Mutating a minibinder against an AMMECR1 domain-containing protein

The target is a bacterial AMMECR1 domain-containing protein, or possibly one domain of it. Its site spans strands, helices and loops, and mixes hydrophobic patches with polar and charged side chains.

Target sequence: MKNLKELLKIARQTLEEYVKTGRIPRIEVQNEALRQPHGAFVTLRKNDKLRGCIGILESNQPLWQVIQQQTIAAAAQDPRFPPVSESELKDIKIEISVLSPLQKVNSWKEIELGKHGVVIEQGSRRGVFLPQVAKETGWDLKTFLGQLCFQKAGLPWNAYQNPQTNIYIFSTKTASESDSSQSY

Starting minibinder, 72 residues: MNDIRITRLRVIPLNDKLAEVDLEITYPDENGKRVRGESIRVVHKKSPEYDRAVELSELFRGSSEFDGEYVQ

A model of the two together, with the target as the first chain:
Amino acid sequence: MKNLKELLKIARQTLEEYVKTGRIPRIEVQNEALRQPHGAFVTLRKNDKLRGCIGILESNQPLWQVIQQQTIAAAAQDPRFPPVSESELKDIKIEISVLSPLQKVNSWKEIELGKHGVVIEQGSRRGVFLPQVAKETGWDLKTFLGQLCFQKAGLPWNAYQNPQTNIYIFSTKTASESDSSQSY
Amino acid sequence: MNDIRITRLRVIPLNDKLAEVDLEITYPDENGKRVRGESIRVVHKKSPEYDRAVELSELFRGSSEFDGEYVQ
Repeated sequence: MKNLKELLKIARQTLEEYVKTGRIPRIEVQNEALRQPHGAFVTLRKNDKLRGCIGILESNQPLWQVIQQQTIAAAAQDPRFPPVSESELKDIKIEISVLSPLQKVNSWKEIELGKHGVVIEQGSRRGVFLPQVAKETGWDLKTFLGQLCFQKAGLPWNAYQNPQTNIYIFSTKTASESDSSQSY
Repeated sequence: MNDIRITRLRVIPLNDKLAEVDLEITYPDENGKRVRGESIRVVHKKSPEYDRAVELSELFRGSSEFDGEYVQ
């Protein structure tokens, strides 16, 4: 949790400086955990409504740099929204989600619904669901995997049972700015 | 110069109420190197996020400036 709070501070500093000046702050990060490569997503909300959300599932770059880049992308590069203006900054809340490295599993039976995000891959076909999709849809595991294969990857519905299909899992850790996150 | 390219946009129905919007972009960093970002969010079909994603898919269809694949 303290690592996520440090990342939130980096995201906030980056957001504020970039929106105000167009420059990316130079930050010295000594915390080794933040220097490890991770995928991450940055979500900006204004008055509890989505204002921008960009991330990446995997990266070879240090996590703190991924957070900077994805904060700028969410603020200024998300084509669904105009760039964040300086006057909006006081109303913006930042949420970050840090992904564990993808881990190959031997069987779909190792997947824990609601805990794991899942990547399905066969040849050039690939699909991904984040862990929260199960709660959002109410699907059971077989339906979740069938939808992942069929709708997302363009594979047969039962492809997750095929030995030639690669299955990877990951988890996420999420933190948001708020008075409650500061106070607990 | 500071251009955003949409390299993937898919609007995928999940059920009667929900869809997932899969968005992939590239954009230049401070050194001009192109970096990648994505969004894979479940949205409600009655949400502004859904409406904007559909609008984007229609705006860029057939455009010479769109460097990506269209969602079916």

None of these binders was made or assayed, so all structures and binding effects are predictions. Each mutant is built from and compared with the reference, the best design so far. Mutations are always in the binder.

Q: What do E38->N and I40->M, both in strand 3, do to the starting design?

A: Computed binding is about the same, so neither is kept. N38 retains the backbone hydrogen bond to target G55 but loses the glutamate's contacts with target F41, I56 and L57. M40 still meets target F41 and V128, trading L130 for L57.

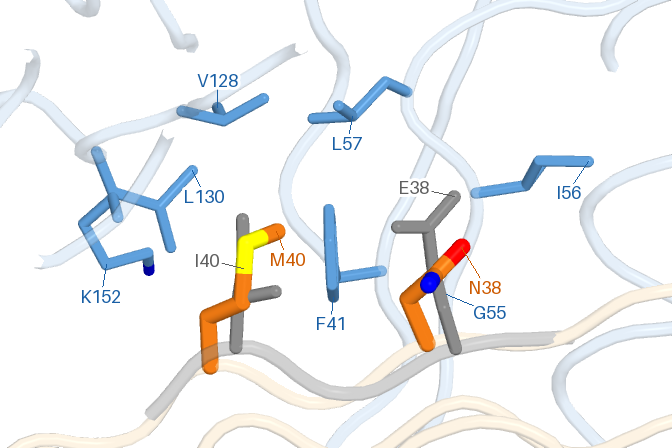
E38->N and I40->M near target F41, G55, L57 and V128, with old side chains gray, new ones orange and target residues blue. Throughout, dashed lines are the polar contacts of just the one model drawn; some don't hold up in repeat predictions, and the text doesn't count them.

Q: How does R10->Y in strand 1 fare with L23->K in strand 2?

A: The mutant ranks far lower and cannot be placed reliably on the target. In the reference, R10 hydrogen-bonds to the backbone of target K152, and L23 rests on target P79 and R80. Lysine could be repelled by R80, but either mutation may be responsible.

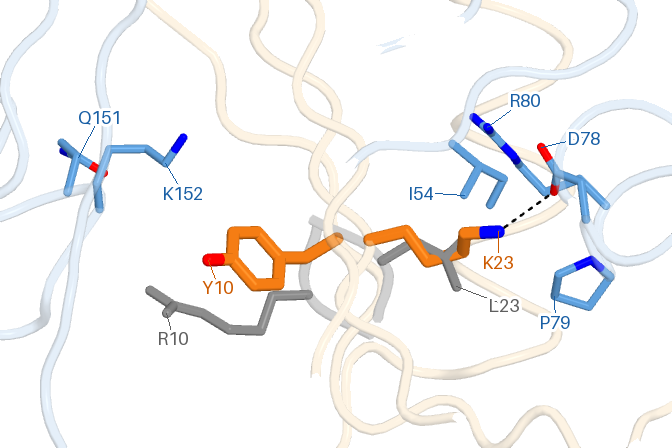
R10->Y and L23->K with target P79, R80, Q151 and K152.

Q: What follows from I4->V in a loop and I40->L in strand 3?

A: The pair is predicted to improve binding, and this mutant becomes the reference. V4 touches target Q77 as isoleucine did, while L40 keeps target V128 and L130 but leaves F41. These contacts do not explain the gain, and neither mutation can be credited alone.

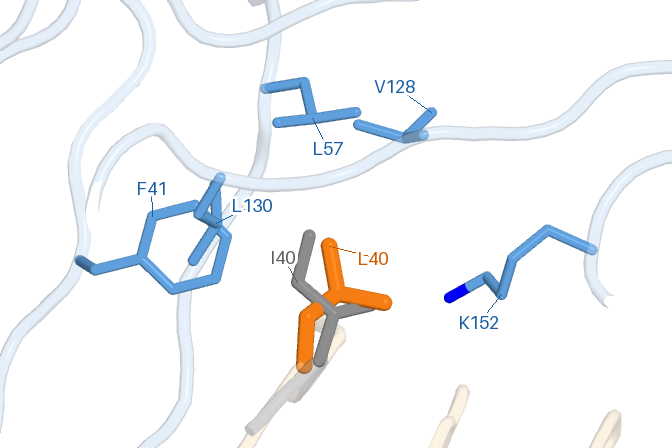
I40->L among target F41, V128 and L130.

Q: What about two loop mutations, V4->K and F66->Y?

A: The ranking barely moves, and the reference stands. Lysine, whose stem is hydrocarbon, lies against target Q77 as valine did. Neither ring at binder position 66 makes lasting contact with the target.

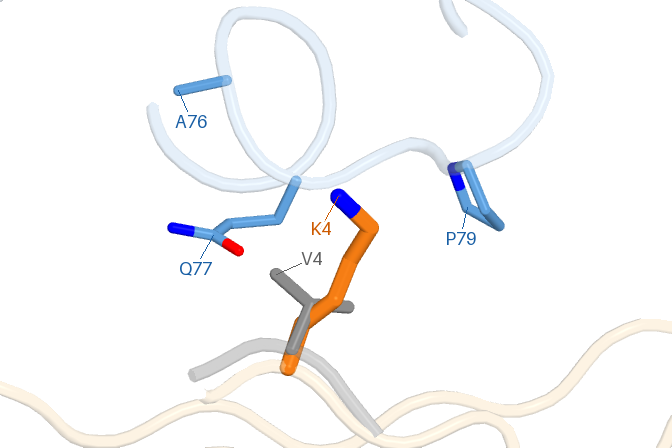
V4->K beside target A76, Q77 and P79.

Q: Where does a mutant with V21->Q in strand 2 and Y70->I in a loop rank?

A: It ranks about level and is set aside. V21 only grazes target R80, whereas glutamine hydrogen-bonds to it, but binder L56 loses its contact with target P79. Binder position 70 has no stable target contact either way.

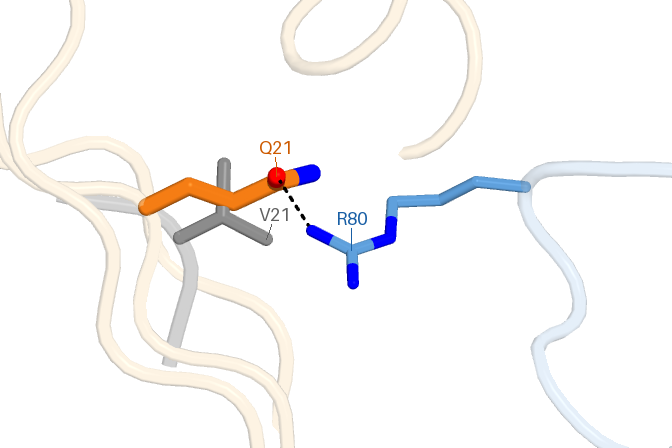
V21->Q next to target R80.

Q: What happens with E20->L and D22->S, both in strand 2?

A: Computed binding goes down sharply. Both acids form salt bridges with target K152 in the reference. L20 still touches target F129 and K152, and S22 hydrogen-bonds to K152, but neutral contacts apparently cannot replace all the negative charge around this lysine.

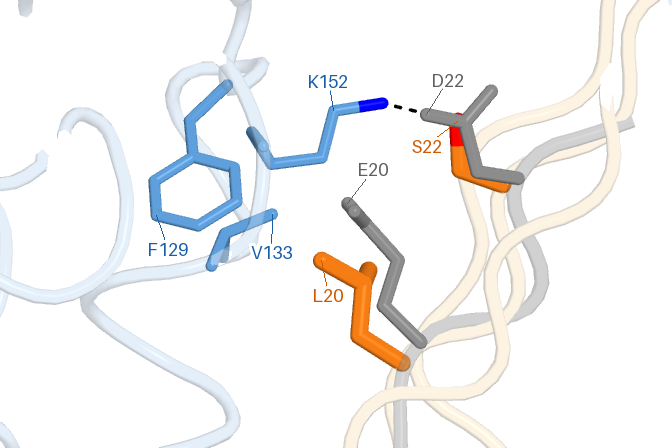
E20->L and D22->S with target F129, V133 and K152.

Q: How do the loop mutations M1->T and Y70->F compare with the reference?

A: Predicted binding is essentially unchanged, and neither is adopted. M1 just brushes target A76, Q77 and P83, so little seems lost when threonine makes no stable contact. Binder position 70 stays out of the interface.

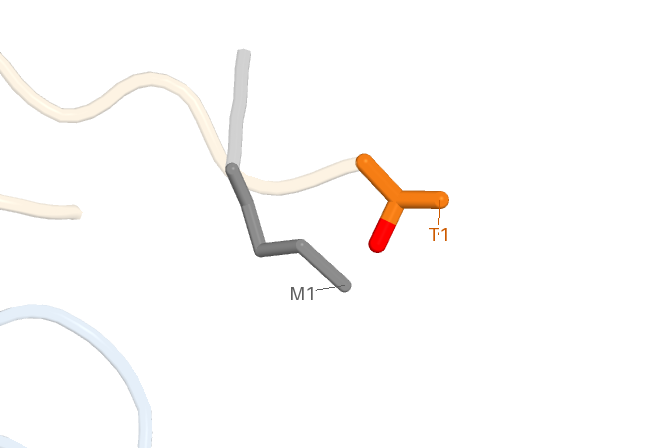
M1->T, with the old binder superimposed on the new pose.

Q: What does the loop mutation V4->A do alone?

A: The mutant ranks about the same, so V4 stays. Alanine still meets target Q77 and adds a hydrogen bond to it through the binder's backbone, suggesting that this spot needs little bulk.

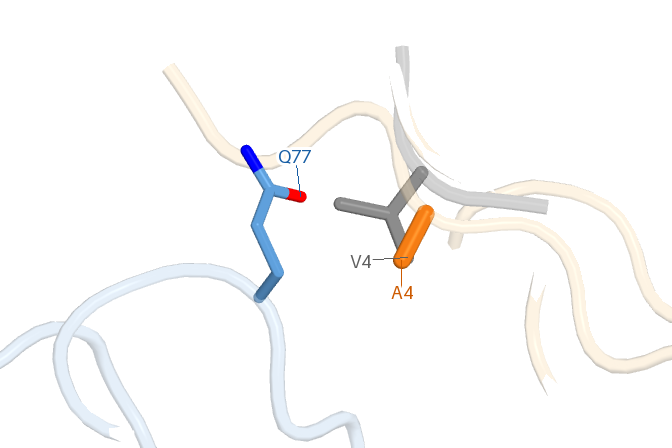
V4->A beside target Q77.

Q: What is the effect of I6->M in strand 1 with L14->K in a loop?

A: The pair is predicted to impair binding and is dropped. The partners are unchanged: target P79 for position 6, and target F129, T137 and W139 for position 14. A charge in that largely aromatic patch may be costly, though methionine could also fit the proline less well.

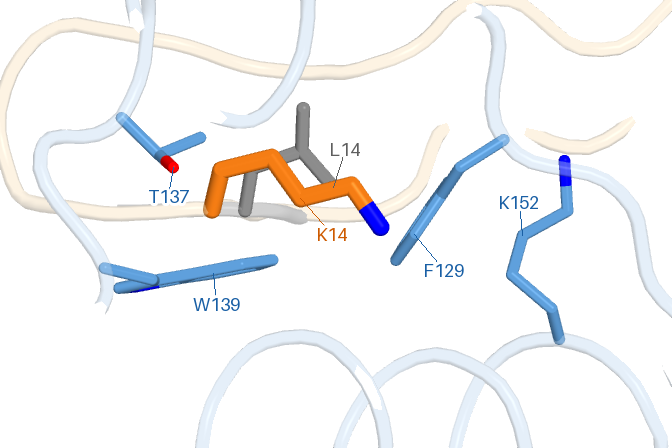
L14->K with target F129, T137 and W139.

Q: How does D22->I in strand 2 fare?

A: Computed binding holds steady, and the reference remains. Isoleucine replaces the salt bridge to target K152 with nonpolar contact. This bridge therefore looks dispensable while binder E20 is present, pointing to the loss of E20, or of both acids, in the earlier double mutant.

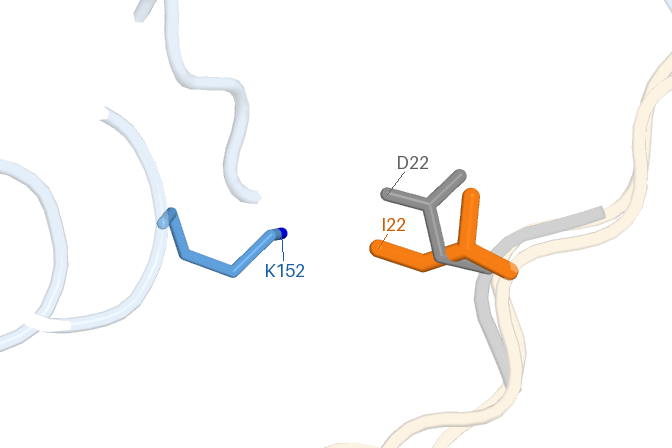
D22->I next to target K152.

Q: What comes of R41->Q in strand 3 and R52->S in helix 1?

A: The ranking is much the same, and neither is carried forward. Q41 removes a positive charge near target R45 and keeps target C53, but gives up L50. S52 loses the arginine's contact with target R80. Reduced repulsion may offset the lost packing.

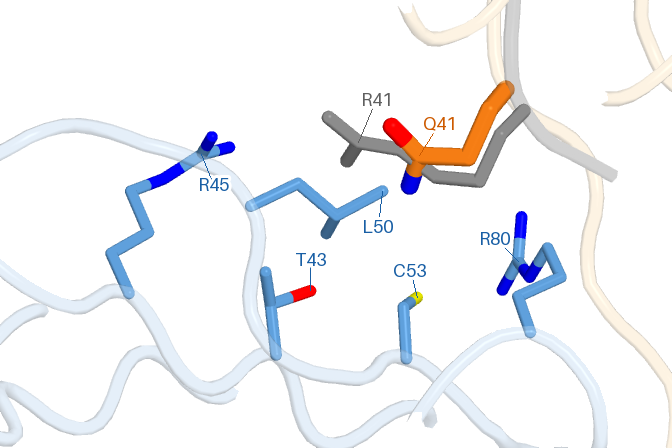
R41->Q among target R45, L50, C53 and R80.

Q: What does E38->V in strand 3 do?

A: Computed binding goes up, making this mutant the reference. The backbone hydrogen bond to target G55 persists, while side-chain contact shifts from target L57 to F41. Binder V42 also gains contact with target V133. Valine favors strands and offers a nonpolar surface to the ring, which may explain a gain not seen in the asparagine mutant.

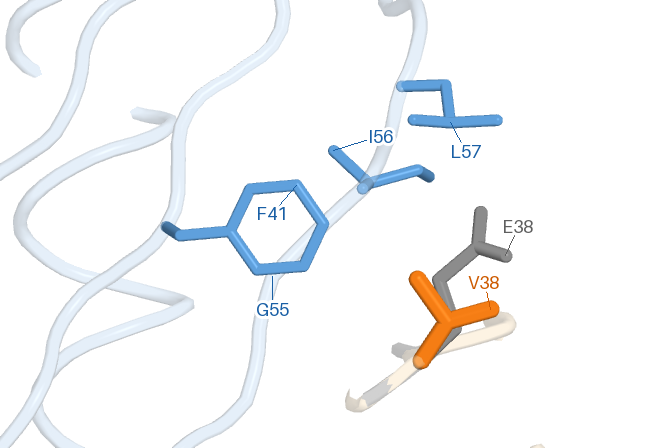
E38->V with target F41, G55, I56 and L57.

Q: How about R36->E and G37->A, also in strand 3?

A: The mutant ranks alongside the reference and is not kept. Position 36 only skims target I56 with either charge. A37 adds faint contacts with target I56 and Q70 to those with I54 and G55, probably too light to matter.

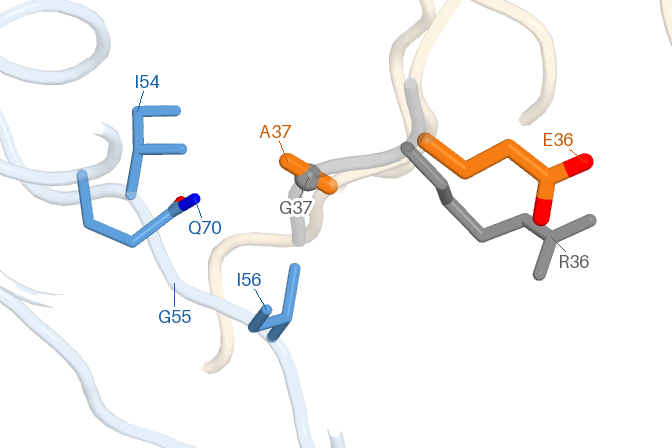
R36->E and G37->A near target I54, G55, I56 and Q70.

Q: What is the result of R52->V in helix 1?

A: It is predicted to impair binding severely, and no dependable bound structure emerges. In this reference, R52 lies against target R80 and hydrogen-bonds to the backbone of P79 and R80. Serine was tolerated here in an earlier background, alongside R41->Q, so lost contacts may not be the whole cause. Branched valine may also disturb the helix.

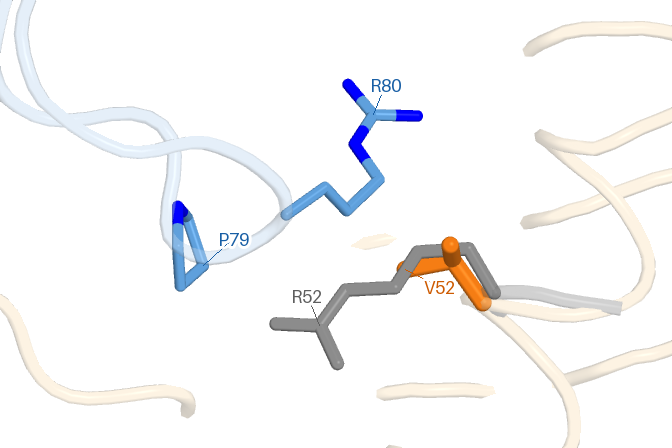
R52->V, overlaid on the earlier design's pose, with target P79 and R80.

Q: Where does R10->E in strand 1 rank?

A: It ranks about even, and R10 stays. Glutamate loses the hydrogen bonds to the backbone of target Q151 and K152, which thus seem expendable. That casts suspicion on L23->K in the earlier pair, although tyrosine at position 10 could have its own cost.

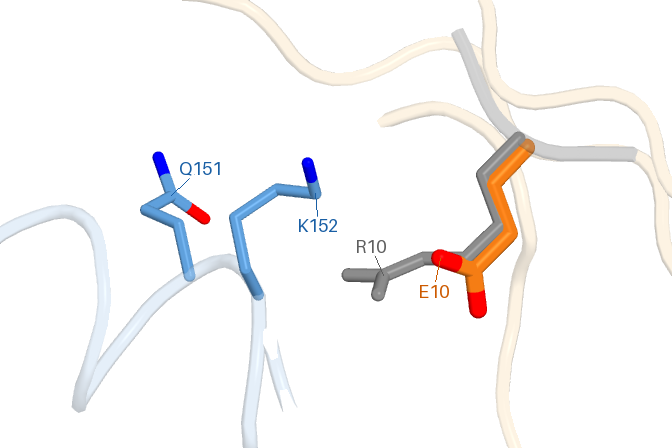
R10->E near target Q151 and K152.

Q: What do E20->D and I25->Y, both in strand 2, do together?

A: Computed binding goes down steeply, leaving the binder's placement uncertain. In the reference, E20 meets target F129 and pairs with K152, while I25 nestles against target I54, Q77 and P79. Aspartate may be too short or tyrosine too bulky; the two effects cannot be separated.

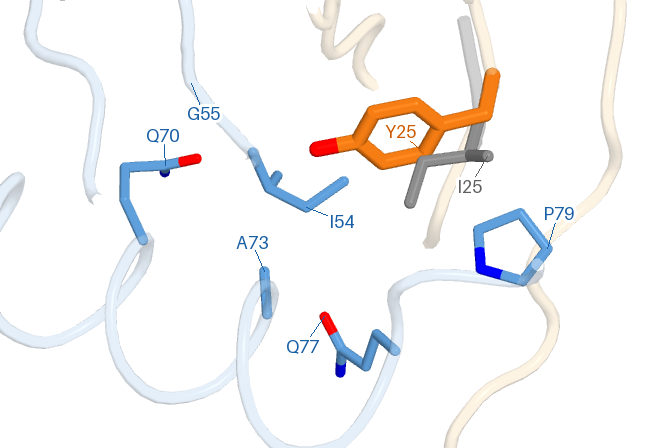
I25->Y among target I54, A73, Q77 and P79.

The best design carries I4->V, E38->V and I40->L. It ranks higher than the start, with a confidently predicted interface.

Final sequence: MNDVRITRLRVIPLNDKLAEVDLEITYPDENGKRVRGVSLRVVHKKSPEYDRAVELSELFRGSSEFDGEYVQ

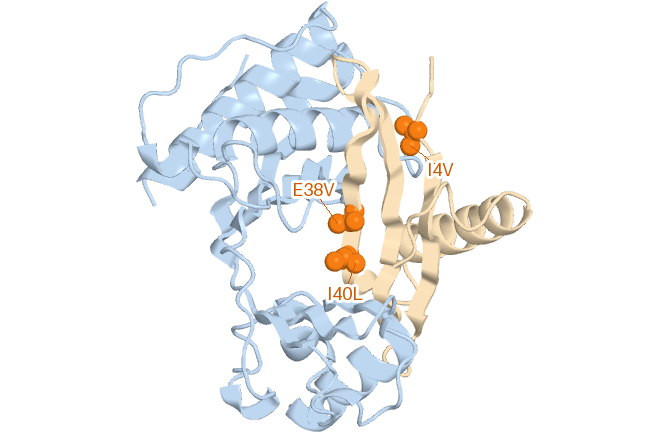
The final complex, with the target pale blue, the binder pale orange and side chains that differ from the start as orange spheres.

The predictions favor a binder whose strand 3 pairs with the backbone of target G55, with valine at 38 against target F41. Leucine at 40, facing target L130, is favored together with valine at 4, a tolerant position. They also favor keeping glutamate at 20 for target K152, leucine at 14 for target F129 and W139, and aliphatic side chains at 6, 23 and 25 around target P79, though this evidence comes from paired mutations.

Changes to avoid are valine in place of binder R52, removal of both acids beside target K152, and the pairs that put lysine at 14 or 23, or aspartate at 20 with tyrosine at 25. Binder positions 1, 36, 37, 66 and 70 appear to contribute little to predicted binding.